# Fitting a nanobody to the end of a helix on acyl carrier protein

Where a helix gives way to a loop, backbone groups are left looking for hydrogen-bond partners. At this site on a Pseudomonas acyl carrier protein, they lie among acidic and amide side chains and beside nonpolar leucine, alanine and phenylalanine. A binder has to cover the greasy parts without stranding the polar ones. Every structure and effect described here is computed, and none is measured.

The target sequence: MNLAPNFPEDLAMQQLLQLLHEEIGLPEHKTLRLETAINLDLDCDGAEANQLMEALEQGFAVDLNDYDAYRYFQPPVFDVFLKNRAKGRGDKLPLTIGMLYLAIKAQRWDTQTLENL

The starting nanobody: QVQLVESGGGLVQAGGSLRLSCAASGSIFNIPQMGWYRQAPGKQRELVAAITRLGLENYADSVKGRFTISRDNAKNTVYLQMNSLKPGDTAVYYCNLRRSIRGEFYDYWGQGTQVTVSS

This is the structural model for those sequences.
Amino acid sequence: MNLAPNFPEDLAMQQLLQLLHEEIGLPEHKTLRLETAINLDLDCDGAEANQLMEALEQGFAVDLNDYDAYRYFQPPVFDVFLKNRAKGRGDKLPLTIGMLYLAIKAQRWDTQTLENL
Amino acid sequence: QVQLVESGGGLVQAGGSLRLSCAASGSIFNIPQMGWYRQAPGKQRELVAAITRLGLENYADSVKGRFTISRDNAKNTVYLQMNSLKPGDTAVYYCNLRRSIRGEFYDYWGQGTQVTVSS
Repeated sequence: MNLAPNFPEDLAMQQLLQLLHEEIGLPEHKTLRLETAINLDLDCDGAEANQLMEALEQGFAVDLNDYDAYRYFQPPVFDVFLKNRAKGRGDKLPLTIGMLYLAIKAQRWDTQTLENL
Repeated sequence: QVQLVESGGGLVQAGGSLRLSCAASGSIFNIPQMGWYRQAPGKQRELVAAITRLGLENYADSVKGRFTISRDNAKNTVYLQMNSLKPGDTAVYYCNLRRSIRGEFYDYWGQGTQVTVSS
């Protein structure tokens, strides 16, 4: 696994990368960047995303009240029956490694801040 | 419910050390963070140190390099090793436990333990 030079070298990033490896898998031959999107570049699906975000809350004490999964992921198959949650499936915003790291450091997901880095 | 029992406070001379402990009992699952706050007379309660379940540590600037927080997840106990104590560290130290229930954080507090640092 290769990391771009601008990755923070602190414990939070080390633990985030370990969590990402465990929950979704990280490519051995691809250079990872802070702008790498787990949903668009790394094939993270909705079930994996739910587990990852729960681990952020439980392991890093990240307040997820402002987190809206449907900005980044399609709903689970059962939620697709409601149709209104499937709108904009082709328009998903990137959920990046950098956003996850900053949320851990802040202990809070703030959608406006994170999406306007 | 959650019960928090602090111990380890007391009187110590400047330059000395103390180790605080806080053991949690009761419904003690889903505890993303534990920590210590302190309150000196006439002042607001302030964060001293906190530690997440996965071990990320956060310290007030006034104690960085002198205090070390640690956590034993198996015993649900948080410790604060306080070295190079100064008279300005004199306060009641409160254990804090942050529990997560259905995505909401709830804070629980101990009754506090007095730390007095004489010059």

Numbering runs sequentially along each chain, not by an antibody scheme. In the starting model, the binder's CDR1 and CDR3 meet the target around residues 57–63, while CDR2 covers the target's Gly59 and Phe60 and reaches a neighbouring helix at Leu11, Ala12 and Gln15. Each step makes one or more replacements in the parent, meaning the best design up to that point.

## Step 1: R102S

For R102S, predicted binding to the target holds steady. Neither arginine nor serine at this CDR3 position makes a lasting contact with the target, so the long, charged side chain seems dispensable. The parent stays.

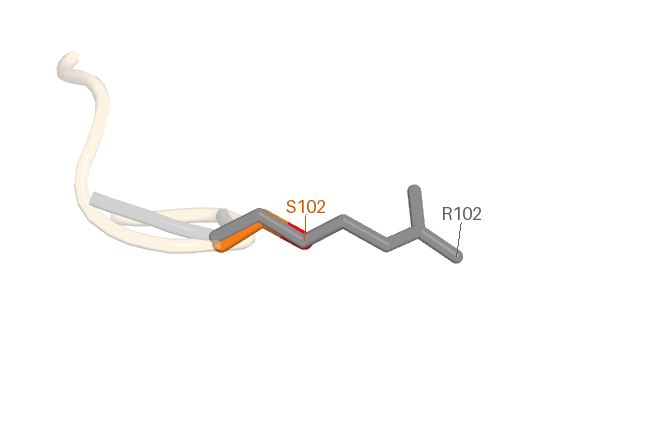
R102S, with no target residue near enough to draw; close-ups show the old side chain in gray, the new in orange and target residues in blue. In every panel, a dashed line is a polar contact in that particular model; some don't hold up in repeat predictions, and the text doesn't count them.

## Step 2: N30Y

The N30Y change is predicted to hurt binding badly. Asn30 in CDR1 rests against the target's Gln58, whereas the tyrosine variant cannot be placed on the target with confidence. A large ring may be hard to accommodate where a small amide sits, and we keep Asn30.

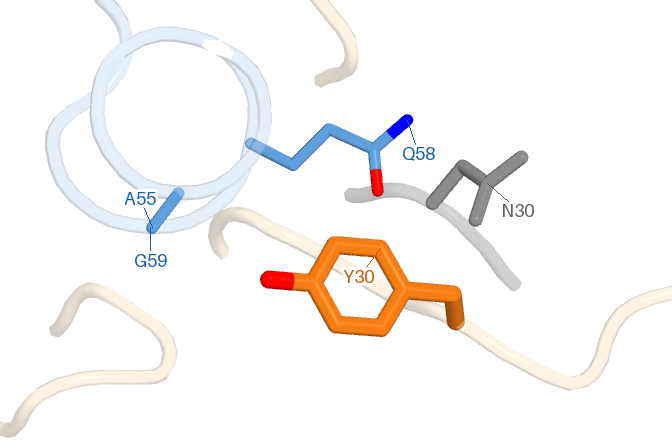
N30Y beside the target's Ala55, Gln58 and Gly59.

## Step 3: L54Y, L56D, S100V and F105M

Taken together, L54Y, L56D, S100V and F105M probably make a much worse binder. In the parent, Leu54 and Leu56 cover the target's Phe60, Ser100 hydrogen-bonds to its Glu57 and Gln58, and Phe105 lies along its loop. The variant has no reliable binding mode and is dropped. Putting a charge on a nonpolar patch and removing the serine hydroxyl are both plausible costs, but no single replacement can be blamed.

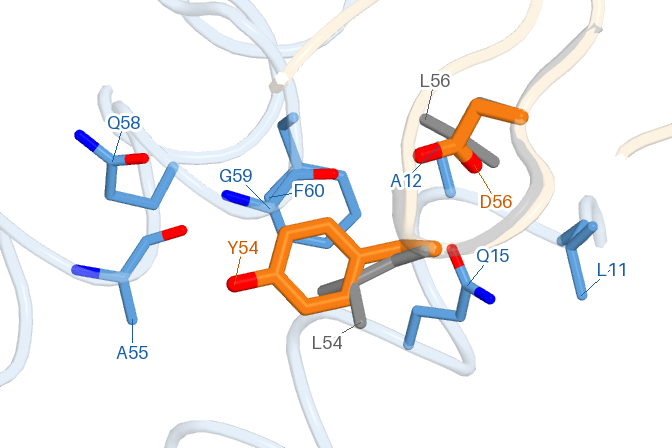
L54Y and L56D, overlaid on the parent's pose, near the target's Leu11, Ala12, Gln15 and Phe60.

## Step 4: R53A

The predicted outcome for R53A, compared with the parent, is a large loss. Arg53 in CDR2 lies over the target's Gln58 and Gly59 and hydrogen-bonds to the Gln58 backbone, a natural arrangement for a donor at the end of a helix. Alanine has neither the reach nor the donor groups, which may be why the variant's position becomes uncertain. Arg53 stays.

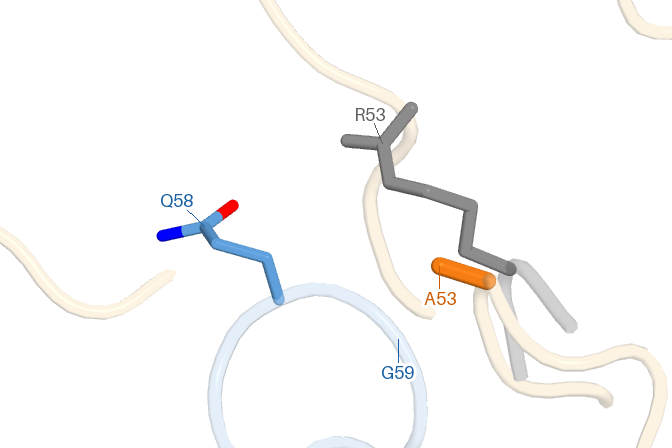
R53A, overlaid on the parent's pose, beside the target's Gln58 and Gly59.

## Step 5: P32L

Probably, P32L leaves the nanobody binding far less tightly. Pro32 in CDR1 nestles against the target's Gln58 and Ala61, and with leucine no dependable complex emerges. Both residues are nonpolar, so I suspect that leucine projects too far for the space. The replacement is discarded.

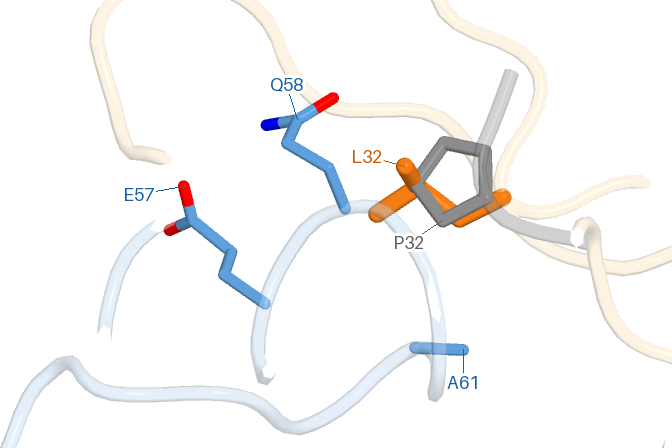
P32L among the target's Glu57, Gln58 and Ala61.

## Step 6: R53Y

With R53Y, binding is expected to fall sharply relative to the parent. Arginine's contacts with the target's Gln58 and Gly59 give way to an uncertain placement, as they do with alanine. Bulk alone is apparently not enough, and a stiff ring may be unable to follow arginine's flexible path to the helix end. The parent is unchanged.

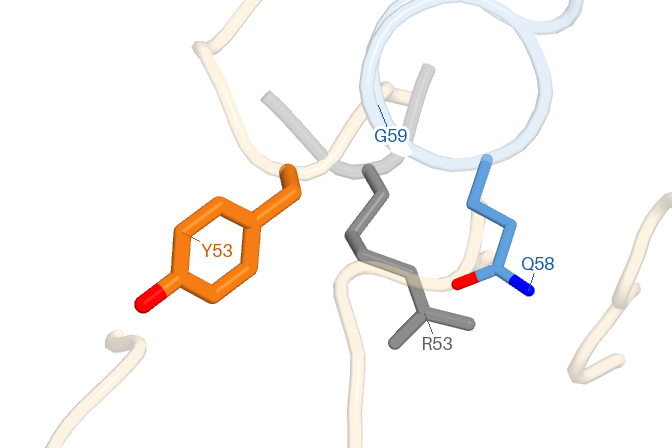
R53Y next to the target's Gln58 and Gly59.

## Step 7: S100Y

For S100Y, predicted binding is much lower. Ser100 in CDR3 hydrogen-bonds to the target's Glu57 and Gln58, while the variant finds no convincing fit. Tyrosine also has a hydroxyl, but holds it much farther from the backbone, probably beyond these partners. We keep the serine.

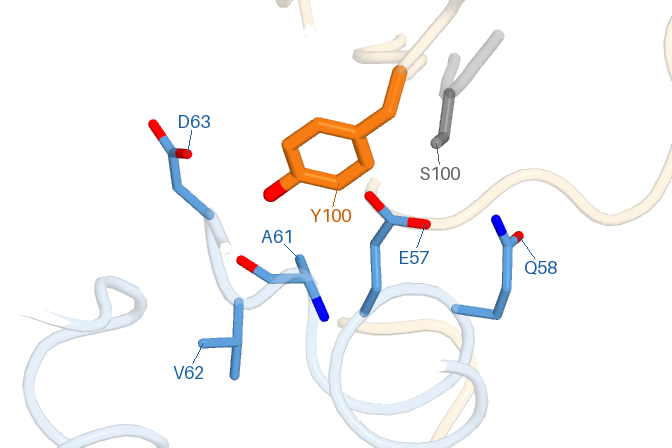
S100Y, overlaid on the parent's pose, near the target's Glu57, Gln58 and Ala61 to Asp63.

## Step 8: I28T

The I28T change is predicted to help binding. Neither residue at this CDR1 position holds a contact with the target, and the hydrogen bond from the binder's Leu54 backbone to the target's Gln15 actually drops out. The contacts therefore do not explain the gain, although a more polar residue might suit the loop itself. This variant becomes the parent.

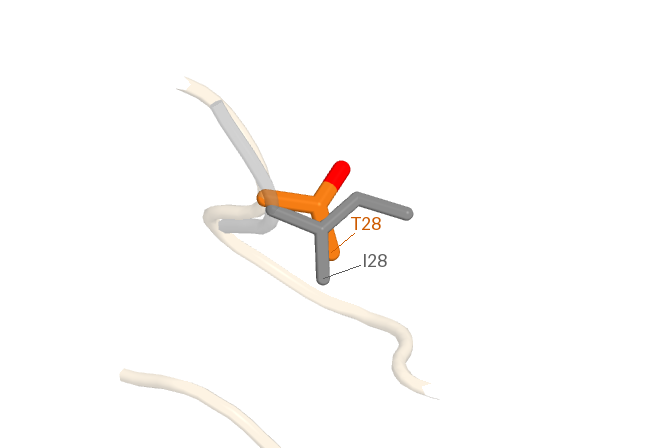
I28T, with no target residue near enough to draw.

## Step 9: R99Q

R99Q probably makes a better binder. Neither arginine nor glutamine at this CDR3 position engages the target consistently, so the effect appears indirect. Removing the charge could change how the loop presents neighbouring Ser100, but that is conjecture. Gln99 joins Thr28 in the parent.

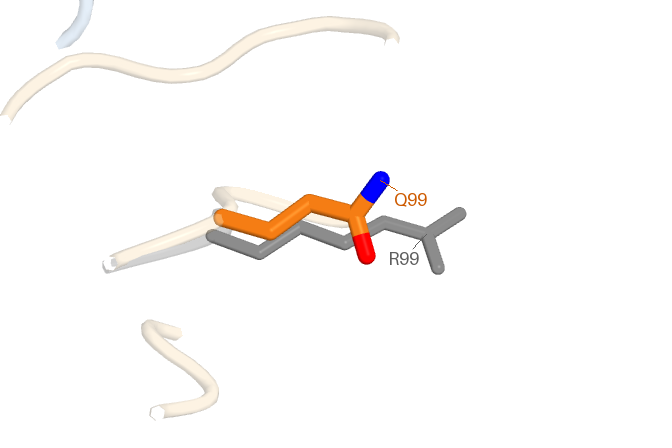
R99Q, with no target residue close enough to show.

## Step 10: S100Y

The predicted outcome for S100Y, now against the parent carrying Thr28 and Gln99, is a large loss. Serine's hydrogen bonds to the target's Glu57 and Gln58 are again exchanged for an unreliable placement. The same result in both backgrounds suggests a local need for a small polar residue, and Ser100 remains.

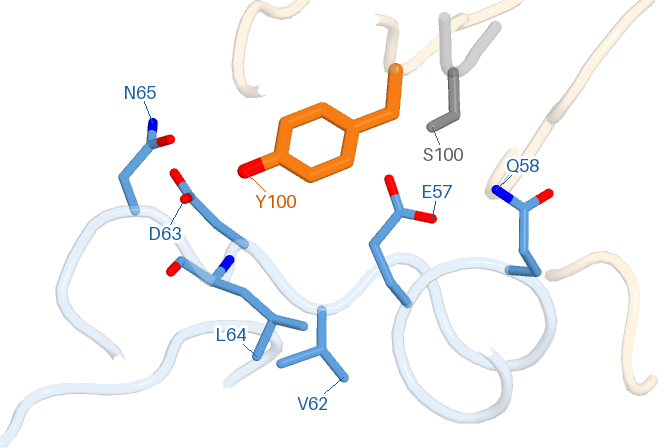
S100Y, overlaid on the parent's pose, near the target's Glu57, Gln58 and Val62 to Asn65.

## Step 11: T52W

Probably, T52W leaves the nanobody binding much less tightly. Thr52 in CDR2 touches the target's Phe60 and hydrogen-bonds to its Gly59 backbone, so it sits very close to the target's main chain. The tryptophan variant cannot be positioned with any assurance, most likely because the indole is too large. It is set aside.

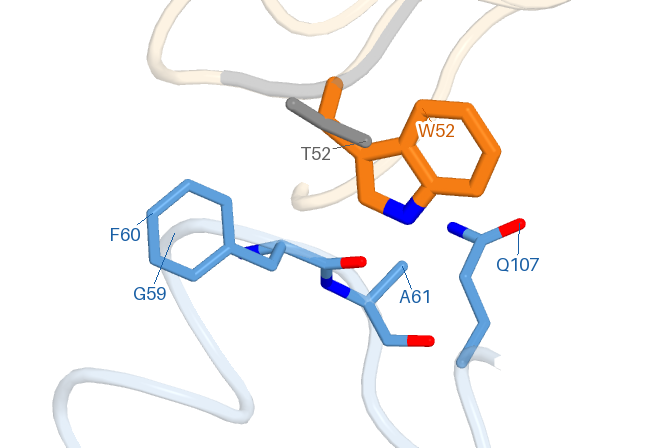
T52W, overlaid on the parent's pose, near the target's Gly59, Phe60, Ala61 and Gln107.

## Step 12: F29S, T52V, L54F and R102S

With F29S, T52V, L54F and R102S together, binding is expected to increase relative to the parent. Val52, similar in shape to threonine, gives up the hydrogen bond to the target's Gly59 but lies against both Gly59 and Phe60. Phe54 covers those same residues as leucine did, keeps the main-chain hydrogen bond with Gly59 and regains the one from its backbone to the target's Gln15.

Positions 29 and 102 make no persistent target contact before or after, and the binder's Gln33 loses touch with the target's Ala61. Better nonpolar coverage around Phe60 is a reasonable guess, but the gain belongs to the set; R102S alone was neutral in the starting design. All four replacements are carried forward.

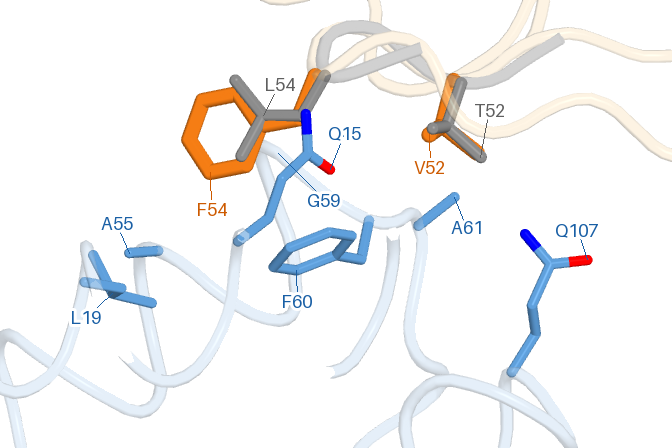
L54F and T52V near the target's Gln15, Gly59, Phe60 and Ala61.

## Step 13: G103K

For G103K, predicted binding stays level. Gly103 in CDR3 only grazes the target's Glu57, and lysine does no more. One might hope for a salt bridge, but none appears in the model, and the parent keeps its glycine.

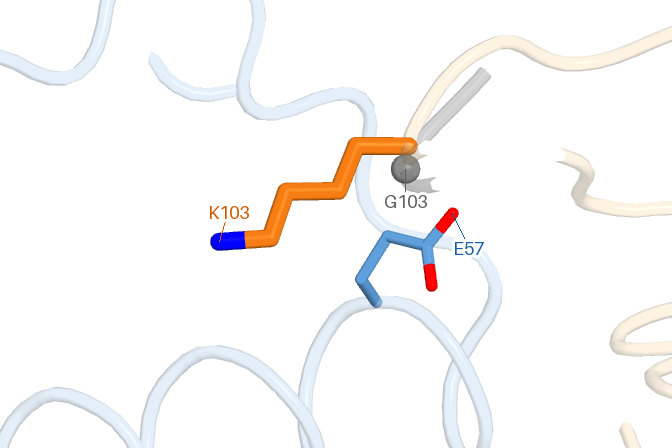
G103K beside the target's Glu57.

## Step 14: L56F

The L56F change is predicted to hurt binding severely. Leu56 in CDR2 fits against the target's Leu11, Ala12 and Phe60. Phenylalanine keeps Ala12 and reaches the target's Lys105, but loses Leu11 and Phe60. The flat ring seems unable to settle where the branched chain does, so shape appears to matter as well as hydrophobicity. Leu56 stays.

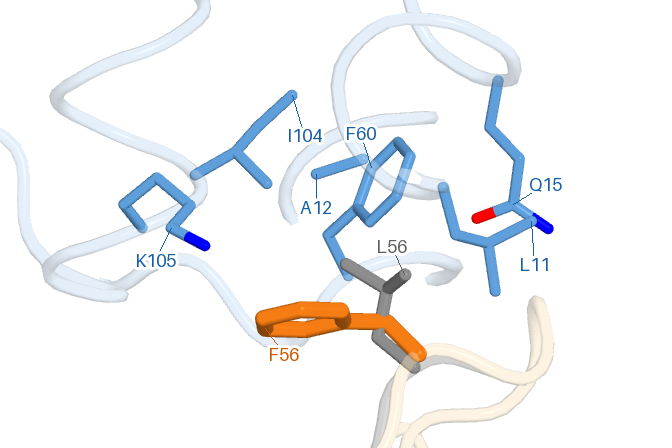
L56F among the target's Leu11, Ala12, Phe60 and Lys105.

## Step 15: F105Q

F105Q probably makes a much worse binder. The binder's Phe105, in CDR3, spreads across the target's Glu57, Ala61, Val62 and Asp63. Glutamine exchanges all of this for a hydrogen bond to Glu57, which is likely poor compensation for a broad buried surface. The phenylalanine is retained.

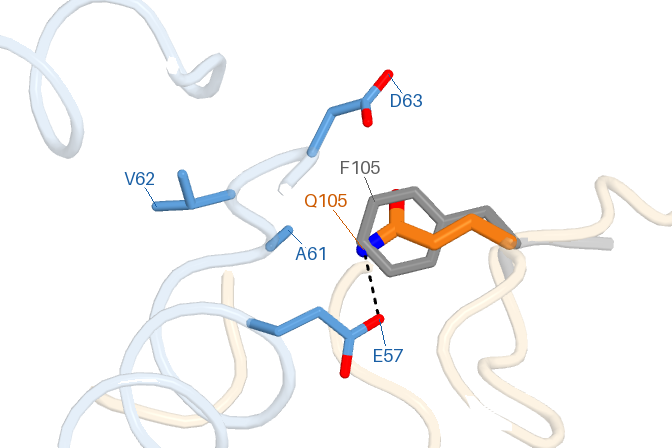
F105Q beside the target's Glu57, Ala61, Val62 and Asp63.

## Step 16: P32V

The predicted outcome for P32V, compared with the parent, is a wash. Valine meets the target's Gln58 and Ala61 just as proline does, and the binder's Arg53 and Ser100 gain hydrogen bonds to Gln58 without a net benefit. Set beside P32L, this suggests that the position needs compactness more than the proline ring itself. The parent stands.

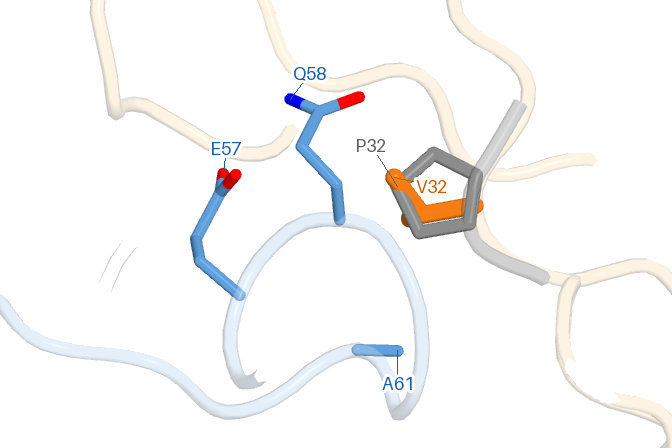
P32V among the target's Glu57, Gln58 and Ala61.

## What this target wants from a binder

The best design is the one from step 12, carrying I28T, F29S, T52V, L54F, R99Q and R102S. Its interface is modelled with confidence, and it is predicted to bind far better than the starting nanobody.

Its sequence: QVQLVESGGGLVQAGGSLRLSCAASGSTSNIPQMGWYRQAPGKQRELVAAIVRFGLENYADSVKGRFTISRDNAKNTVYLQMNSLKPGDTAVYYCNLRQSISGEFYDYWGQGTQVTVSS

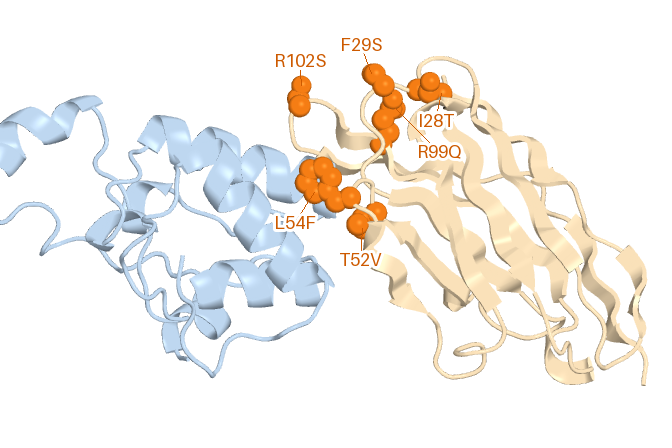
The final complex, with the target in pale blue, the binder in pale orange and the side chains that differ from the start as orange spheres.

The predictions favor a closely fitted nonpolar CDR2 over the target's Gly59 and Phe60: a small branched residue at 52, phenylalanine or leucine at 54, and leucine at 56 extending to Leu11 and Ala12. Arginine is preferred at 53, and in the final model the binder's backbone at 53 and 54 hydrogen-bonds to Gly59.

Elsewhere in the binder, they favor a compact residue at 32 against the target's Gln58 and Ala61, a small hydroxyl at 100 for its Glu57, and an aromatic face at 105 along its Ala61 to Asp63. The binder's Gln33 also hydrogen-bonds to the target's Gln107, though it was never varied.

The replacements to avoid, on these predictions, are large rings at 30, 52, 56 and 100, leucine at 32, alanine or tyrosine at 53, and glutamine at 105. Positions outside the contact surface deserve attention too, since the only single replacements predicted to help are threonine at 28 and glutamine at 99.